The site on this target, a PemK-like, MazF-like toxin of a type II toxin-antitoxin system from Lachnospiraceae, poses a problem of mixed chemistry. Lysines, arginines and a glutamate lie among hydrophobic side chains and a glycine-containing loop, so a binder must accommodate charge, nonpolar surface and exposed backbone within one footprint.

Target sequence: MVSQGEIIKVEGIKNHLLVVSRDIINENEVCIVIPLSNNFSESVTHIKNSFSKDLLITEQLRYIDLNTRFYKKLGTLPLNEMQNIIDVIQGLFDIL

Starting nanobody (VHH) sequence: EVQLVESGGGLVQPGGSLRLSCAASDYTGNIDMMGWYRQAPGKGREFVAAIDDDGDTLYADSVKGRFTISRDNSKNTVYLQMNSLRAEDTAVYYCAAWDPGNWTPSYWGQGTQVTVSS

A model of the two together, with the target as the first chain:
Amino acid sequence: MVSQGEIIKVEGIKNHLLVVSRDIINENEVCIVIPLSNNFSESVTHIKNSFSKDLLITEQLRYIDLNTRFYKKLGTLPLNEMQNIIDVIQGLFDIL
Amino acid sequence: EVQLVESGGGLVQPGGSLRLSCAASDYTGNIDMMGWYRQAPGKGREFVAAIDDDGDTLYADSVKGRFTISRDNSKNTVYLQMNSLRAEDTAVYYCAAWDPGNWTPSYWGQGTQVTVSS
């Protein structure tokens, strides 16, 4: 089972992925992730992290079913980073 | 259009070794990942190993410690060194390659038979 804040490597996906969904969702091995990527410049939604030099691309939220894919866990981000990341993601959906 | 050509399959005794190769041809860009799947008689196709263009690897638990995947980016060729082979490793082994950004294989080889038998 994956947890919120874990970074994973998944069969068939080059980018390392950060699990952003809550653990009540993740218990079914279905989760929402964002990629770590070196293809983008730093911005309000492309943010740094303590795991790697790649940026978190917060707008590239994707559903993934881990029941159908092999994966391994690579690490976990600190809670303070996760809070900032979630705040950025929540901001994507603000109504002005 | 990318074409994948596998080689190195064959018949081997338990405990033996084989080295599979897969070369990508007719190729104009960069291939993000290359890897191997296998399909035993009466079973579904299962993941074996993959390696990306940065050398990051992933192995199925059933082969970890026995199989080693490697890649020569200058030749767009992937290799699977299979050691300590067992009867349950008997399968058709398929090479796979991924275009950038794809989560499922973009290209498949024709397969090469590996048979582990006394």

All structures and changes in binding described here are computed, and none has been checked by experiment. Residues are numbered sequentially along each chain, without an antibody numbering scheme.

In the starting model, the binder's CDR1 lies against the target loop from G12 to K14. CDR2 faces the target's K9, K14, H16, F70 and K72, while CDR3 reaches its I13, R62, I64 and R69. The binder's framework also takes part, with Y37 hydrogen bonding to the target's E11 and F47 resting against E11 and F70. Each variant is made from, and compared with, the best design so far.

## Variant 1: D52E, L58A, Y59F

All three substitutions fall in CDR2. Binder D52 forms a salt bridge with the target's K9 and touches K14, L58 lies against target E11, F70 and K72, and Y59 only grazes F70.

The combination is predicted to be strongly deleterious, and the starting design stays. No reliable binding pose emerges. Cutting leucine back to alanine may remove important packing, but that cannot be separated from the other changes.

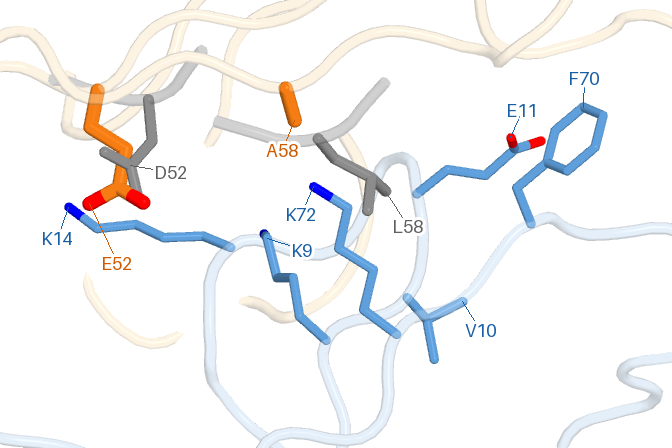
L58A and D52E near target K9, E11, K14, F70 and K72, with old side chains in gray, new ones in orange and target residues in blue. Throughout, dashed lines are the polar contacts of just the one model drawn; the discussion ignores those that don't recur across predictions.

## Variant 2: D56E, D99L, N102S

Binder D56, in CDR2, hydrogen bonds to the target's H16. In CDR3, D99 has no lasting contact with the target and N102 just brushes its G12.

The modelled interface improves, and all three substitutions are carried forward. E56 keeps the bond to H16, adds a salt bridge to K9 and packs against both, while L99 and S102 remain peripheral. An extra methylene plausibly brings the carboxylate within reach of the lysine, although this variant does not isolate that effect.

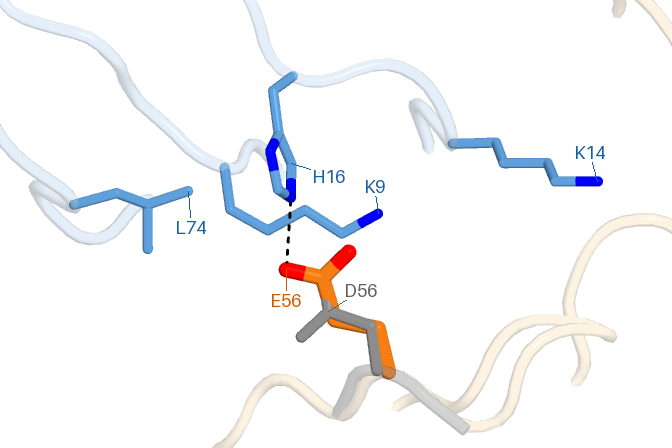
D56E beside target K9, K14 and H16.

## Variant 3: M33S

In CDR1, binder M33 lies across the target's G12, I13 and K14.

Serine is predicted to improve binding and joins the best design so far. It gives up I13 and K14 but stays against G12 and hydrogen bonds to its backbone. Binder W103 also gains contact with target V33. Glycine leaves its main chain accessible, and a small hydroxyl side chain probably fits there more comfortably than a long methionine.

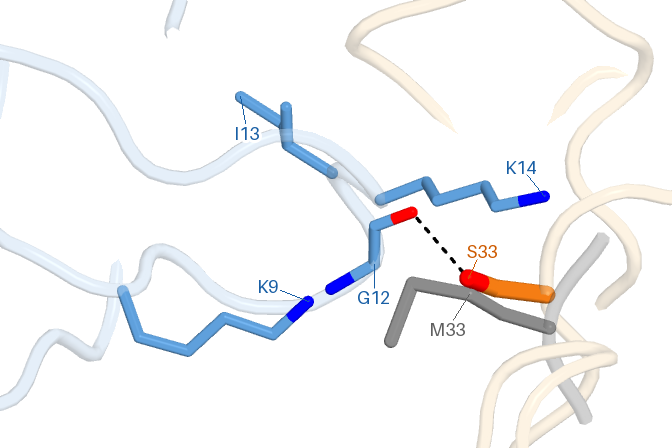
M33S at the target loop of G12, I13 and K14.

## Variant 4: D52T

By this stage, binder D52 has only glancing contact with the target's K9 and K14, and its original salt bridge is absent.

The substitution is predicted to be beneficial and is kept. T52 packs against K14. An unpaired carboxylate is costly to shield from water, so a compact, neutral residue that can rest against the lysine's hydrocarbon stem may suit the position better.

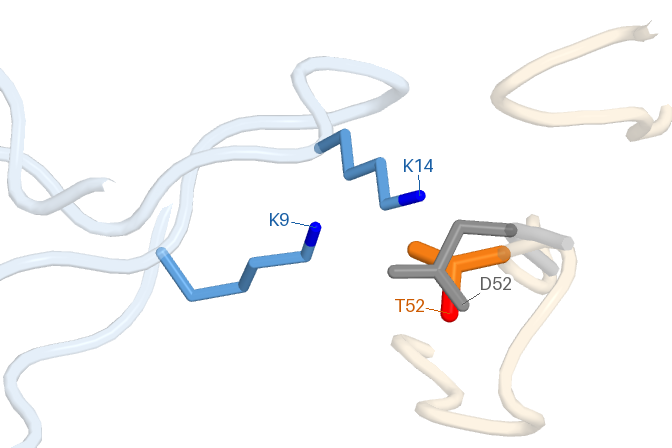
D52T with target K9 and K14.

## Variant 5: E56V, T57K, Y59R

Binder E56 bonds to the target's K9 and H16, whereas T57 and Y59 only skim target K72 and F70, respectively.

Predicted binding is severely impaired, and the substitutions are dropped. The complex can no longer be modelled with confidence. Removing an acid and adding two bases opposite a lysine-rich surface is probably unfavorable electrostatically, though the individual contributions are unresolved.

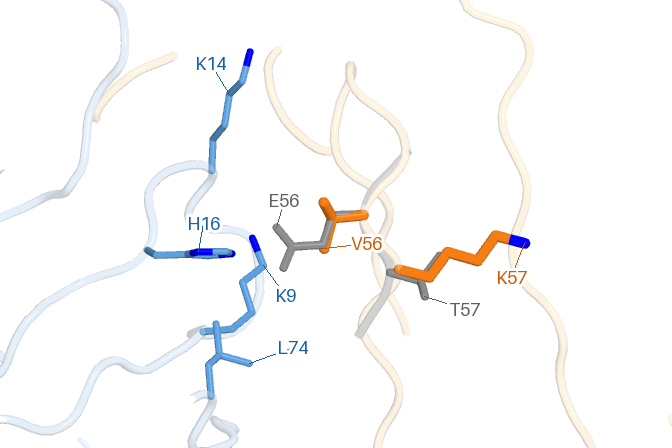
E56V and T57K laid onto the earlier design's pose, near target K9, K14 and H16.

## Variant 6: Y59F

This substitution removes the hydroxyl from binder Y59, a CDR2 residue in marginal contact with the target's F70.

It is predicted to be neutral, so tyrosine stays for now. F59 is just as marginal, suggesting that the hydroxyl does little for the interface. It also makes Y59F an unlikely sole cause of the result in variant 1.

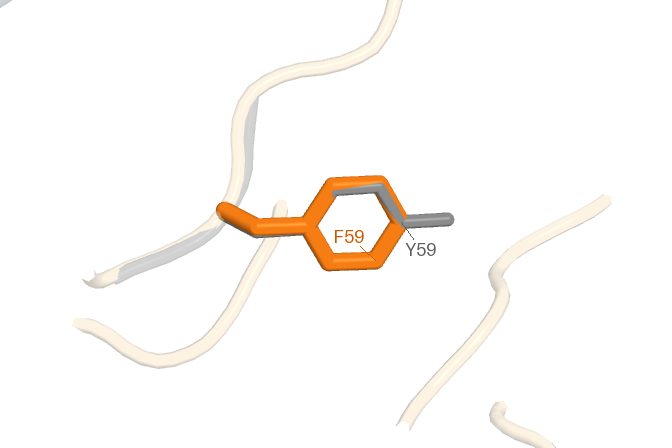
Y59F, with no target residue close enough to be drawn.

## Variant 7: E56D, L99Y, W103L

Binder E56 bridges the target's K9 and H16, and L99 makes no steady contact. W103, in CDR3, covers target I13, L17, V33 and R62 and forms a backbone hydrogen bond with R69.

The modelled interface deteriorates sharply, and none of these is retained. D56 pairs with K9 but loses H16, and Y99 stays away from the target. L103 holds I13, R62 and the R69 bond while losing L17 and V33, and binder G101 gains a backbone hydrogen bond with R62. The shorter acid may contribute, but the losses at 56 and 103 come together and neither can be assigned the cost.

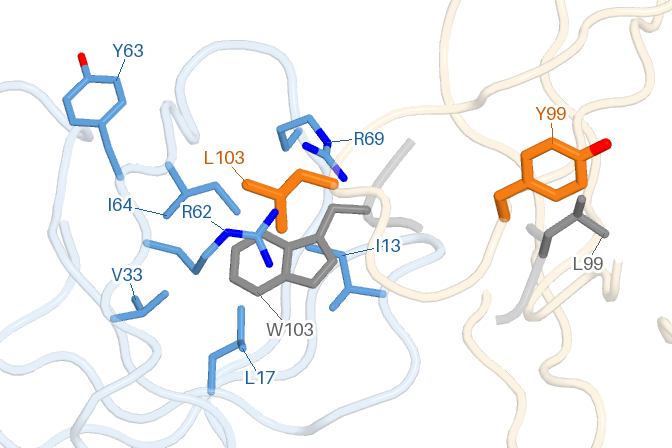
W103L and L99Y, shown with target I13, L17, V33, R62 and R69.

## Variant 8: A50G, T52S, L58N

Each of these CDR2 substitutions removes nonpolar surface. Binder A50 lightly touches the target's G12, T52 rests on K14, and L58 now contacts K9, E11, F70 and K72.

Together they are predicted to be highly deleterious and are set aside. The nanobody adopts a different pose, with G50 grazing target F70, S52 against K72, and N58 touching F70 and Y71 while hydrogen bonding to the R69 backbone. The lost packing may have been what held CDR2 in register.

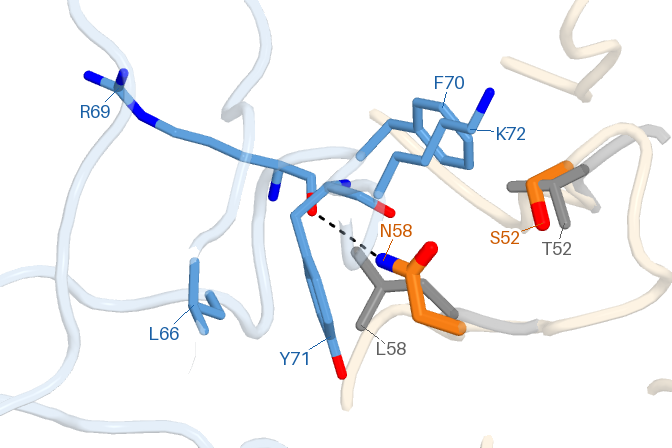
L58N and T52S near target R69, F70, Y71 and K72, with the old binder laid onto the new pose.

## Variant 9: A50Q

Here a longer, polar side chain replaces binder A50, which sits at the edge of contact with the target's G12.

Glutamine is predicted to impair binding, so alanine remains. Q50 packs against E11 and hydrogen bonds to the G12 backbone, but binder S33 loses both its bond and its packing there, and W103 loses target L17. The glutamine appears to displace an existing partner, so its new bond is only an exchange.

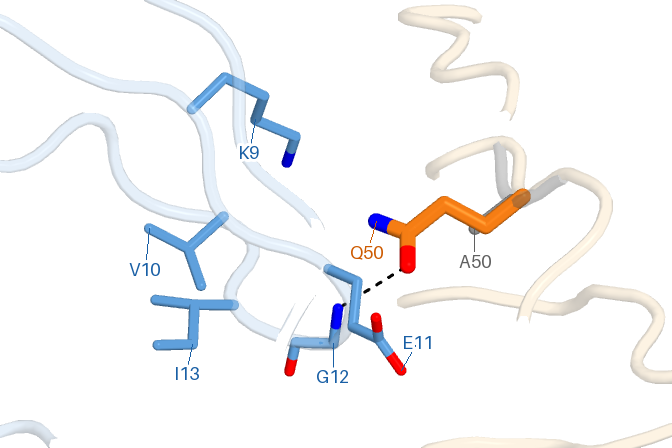
A50Q next to target E11, G12 and I13.

## Variant 10: L58E

An acid takes the place of binder L58, which sits among the target's K9, E11, F70 and K72.

The modelled interface deteriorates, and leucine is retained. E58 forms a salt bridge with K72 and still touches K9, but no longer packs against E11 or F70. Binder W98 picks up E11, while Y37 loses its packing there and D61 loses F70. An ion pair apparently does not repay the lost nonpolar contact, and target E11 may repel the new charge.

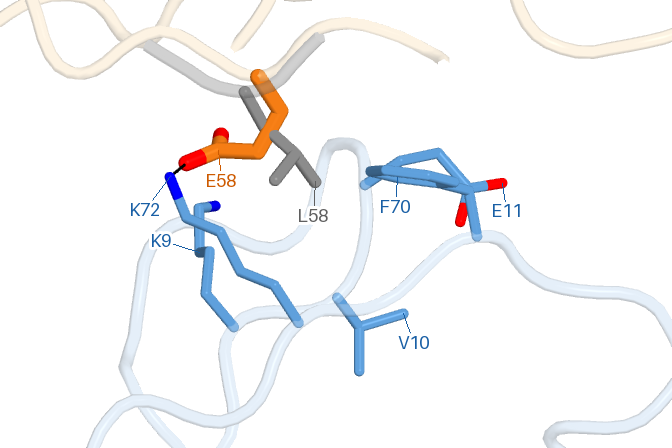
L58E among target K9, E11, F70 and K72.

## Variant 11: S33N

Binder S33 nestles against the target's G12 and hydrogen bonds to its backbone, and asparagine puts a larger polar group in that spot.

The predicted effect is strongly deleterious, leaving serine in place. N33 keeps both interactions, and binder W98 even adds a hydrogen bond to the G12 backbone. The contacts do not explain this outcome.

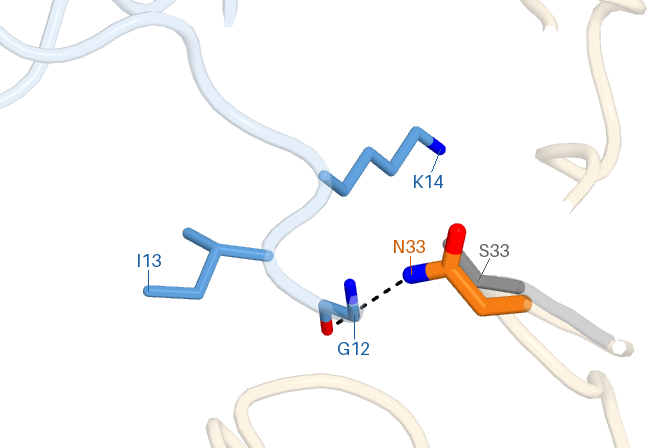
S33N beside target G12, I13 and K14.

## Variant 12: L58Y

An aromatic ring now replaces binder L58 in its niche between the target's K9, E11, F70 and K72.

This is predicted to impair binding severely and is not carried forward. The model finds no dependable pose. Tyrosine may be too long and rigid for the space, which, alongside L58E, suggests that both size and nonpolar character matter.

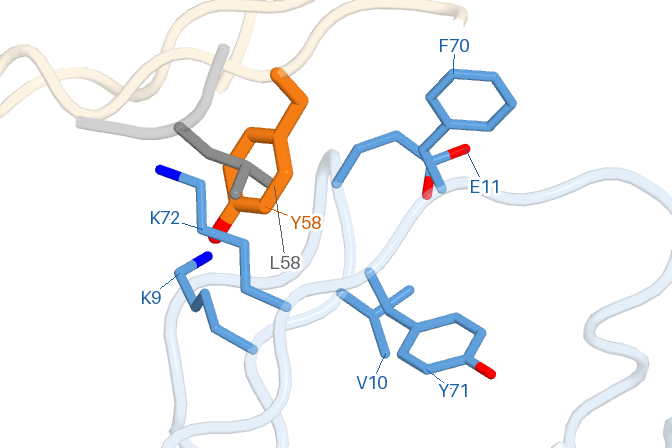
L58Y with target K9, E11, F70 and K72.

## Variant 13: T52R

Binder T52, which leans on the target's K14, becomes a long, basic residue.

Arginine is predicted to be highly deleterious, and threonine stays. No well-defined complex is obtained. Bulk and positive charge close to target K9 and K14 are both plausible causes.

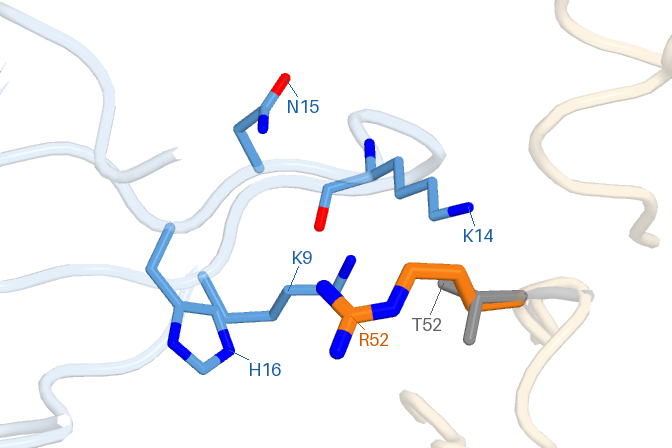
T52R laid onto the earlier design's pose, near target K9, K14 and H16.

## Variant 14: E56V

This substitution from variant 5 now appears alone, at the binder glutamate that pairs with the target's K9 and hydrogen bonds to H16.

Again the modelled interface deteriorates greatly, so E56 is kept. The binding pose becomes uncertain. Valine can make neither polar interaction, which probably explains the loss, and this change alone could account for variant 5.

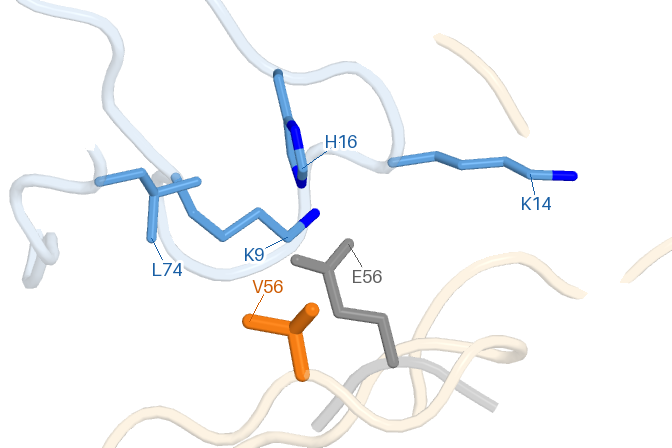
E56V close to target K9, K14 and H16.

## Variant 15: Y59N

Binder Y59, at the fringe of the target's F70, exchanges its ring for a small amide.

The change is predicted to be neutral, and the best design so far is unchanged. N59 brushes F70 much as tyrosine does, so the ring seems as dispensable to the interface as the hydroxyl.

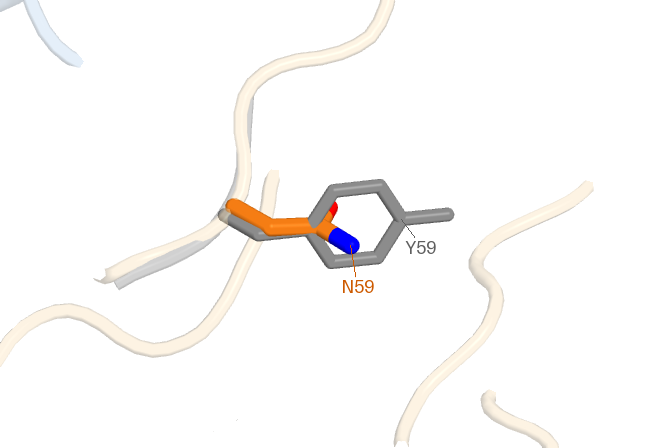
Y59N, with no target residue near enough to appear.

## Variant 16: Y59F, W103M, T104Q

Binder W103 spans the target's I13, L17, V33 and R62, with a backbone hydrogen bond to R69. Y59 and T104 make only slight contact with target F70 and R69, respectively.

The set is predicted to be beneficial, and all three are adopted. M103 keeps I13, R62 and the R69 bond, F59 and Q104 stay peripheral, and binder D53 gains packing against target K14. Methionine gives up L17 and V33 just as leucine did, so losing those contacts is unlikely to explain variant 7 by itself. A flexible side chain may settle better here, but the contacts offer no clear explanation. Y59F was neutral alone, and the other two substitutions are not isolated.

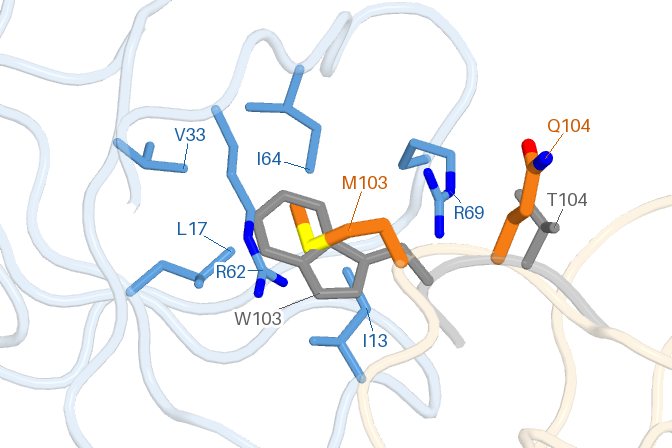
W103M and T104Q near target I13, R62, I64 and R69.

## The resulting design

Variant 16 is the best design overall, carrying M33S, D52T, D56E, Y59F, D99L, N102S, W103M and T104Q. Its interface is modelled with confidence, and it is predicted to bind far better than the starting nanobody.

Final sequence: EVQLVESGGGLVQPGGSLRLSCAASDYTGNIDSMGWYRQAPGKGREFVAAITDDGETLFADSVKGRFTISRDNSKNTVYLQMNSLRAEDTAVYYCAAWLPGSMQPSYWGQGTQVTVSS

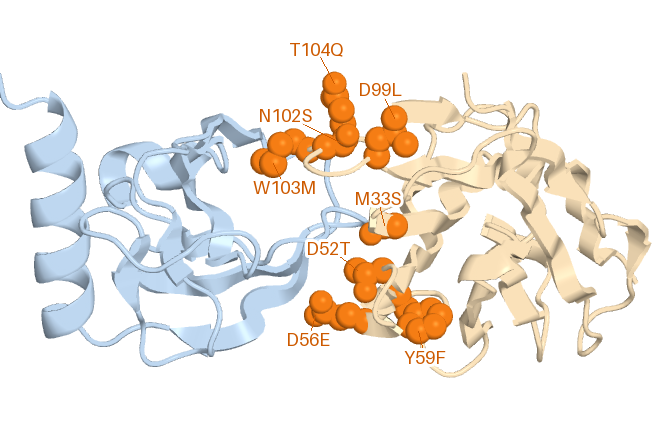
The whole final complex, with the target in pale blue, the binder in pale orange and side chains that differ from the start as orange spheres.

## What this target wants from a binder

Around the target's K9, K14 and H16, the predictions favor well-placed acids and compact neutral packing. Binder D53 pairs with K14, supported by contacts from D32 and T52. Position 56 favors glutamate, which in the final model packs against K9 and H16 and hydrogen bonds to H16, although its salt bridge with K9 is no longer seen.

At the target's G12, they favor serine at binder position 33 to bond with the backbone, alanine at 50 to leave it room, and W98 packing alongside. Around target E11 and F70, they favor a medium-sized aliphatic leucine at 58, with framework Y37, F47 and D61 completing the contact. Target I13 and R62 accept a hydrophobic residue at 103, methionine in the best design, with a backbone bond to R69. Position 59 tolerates tyrosine, phenylalanine or asparagine.

The predictions argue against asparagine at 33, glutamine at 50, arginine at 52, valine at 56, and an acid or a large ring at 58. Added positive charge in CDR2 looks risky, and framework K64 already lies near the like charge of target K72. A new hydrogen bond or salt bridge is not enough for a predicted gain, especially where it displaces contacts already in place.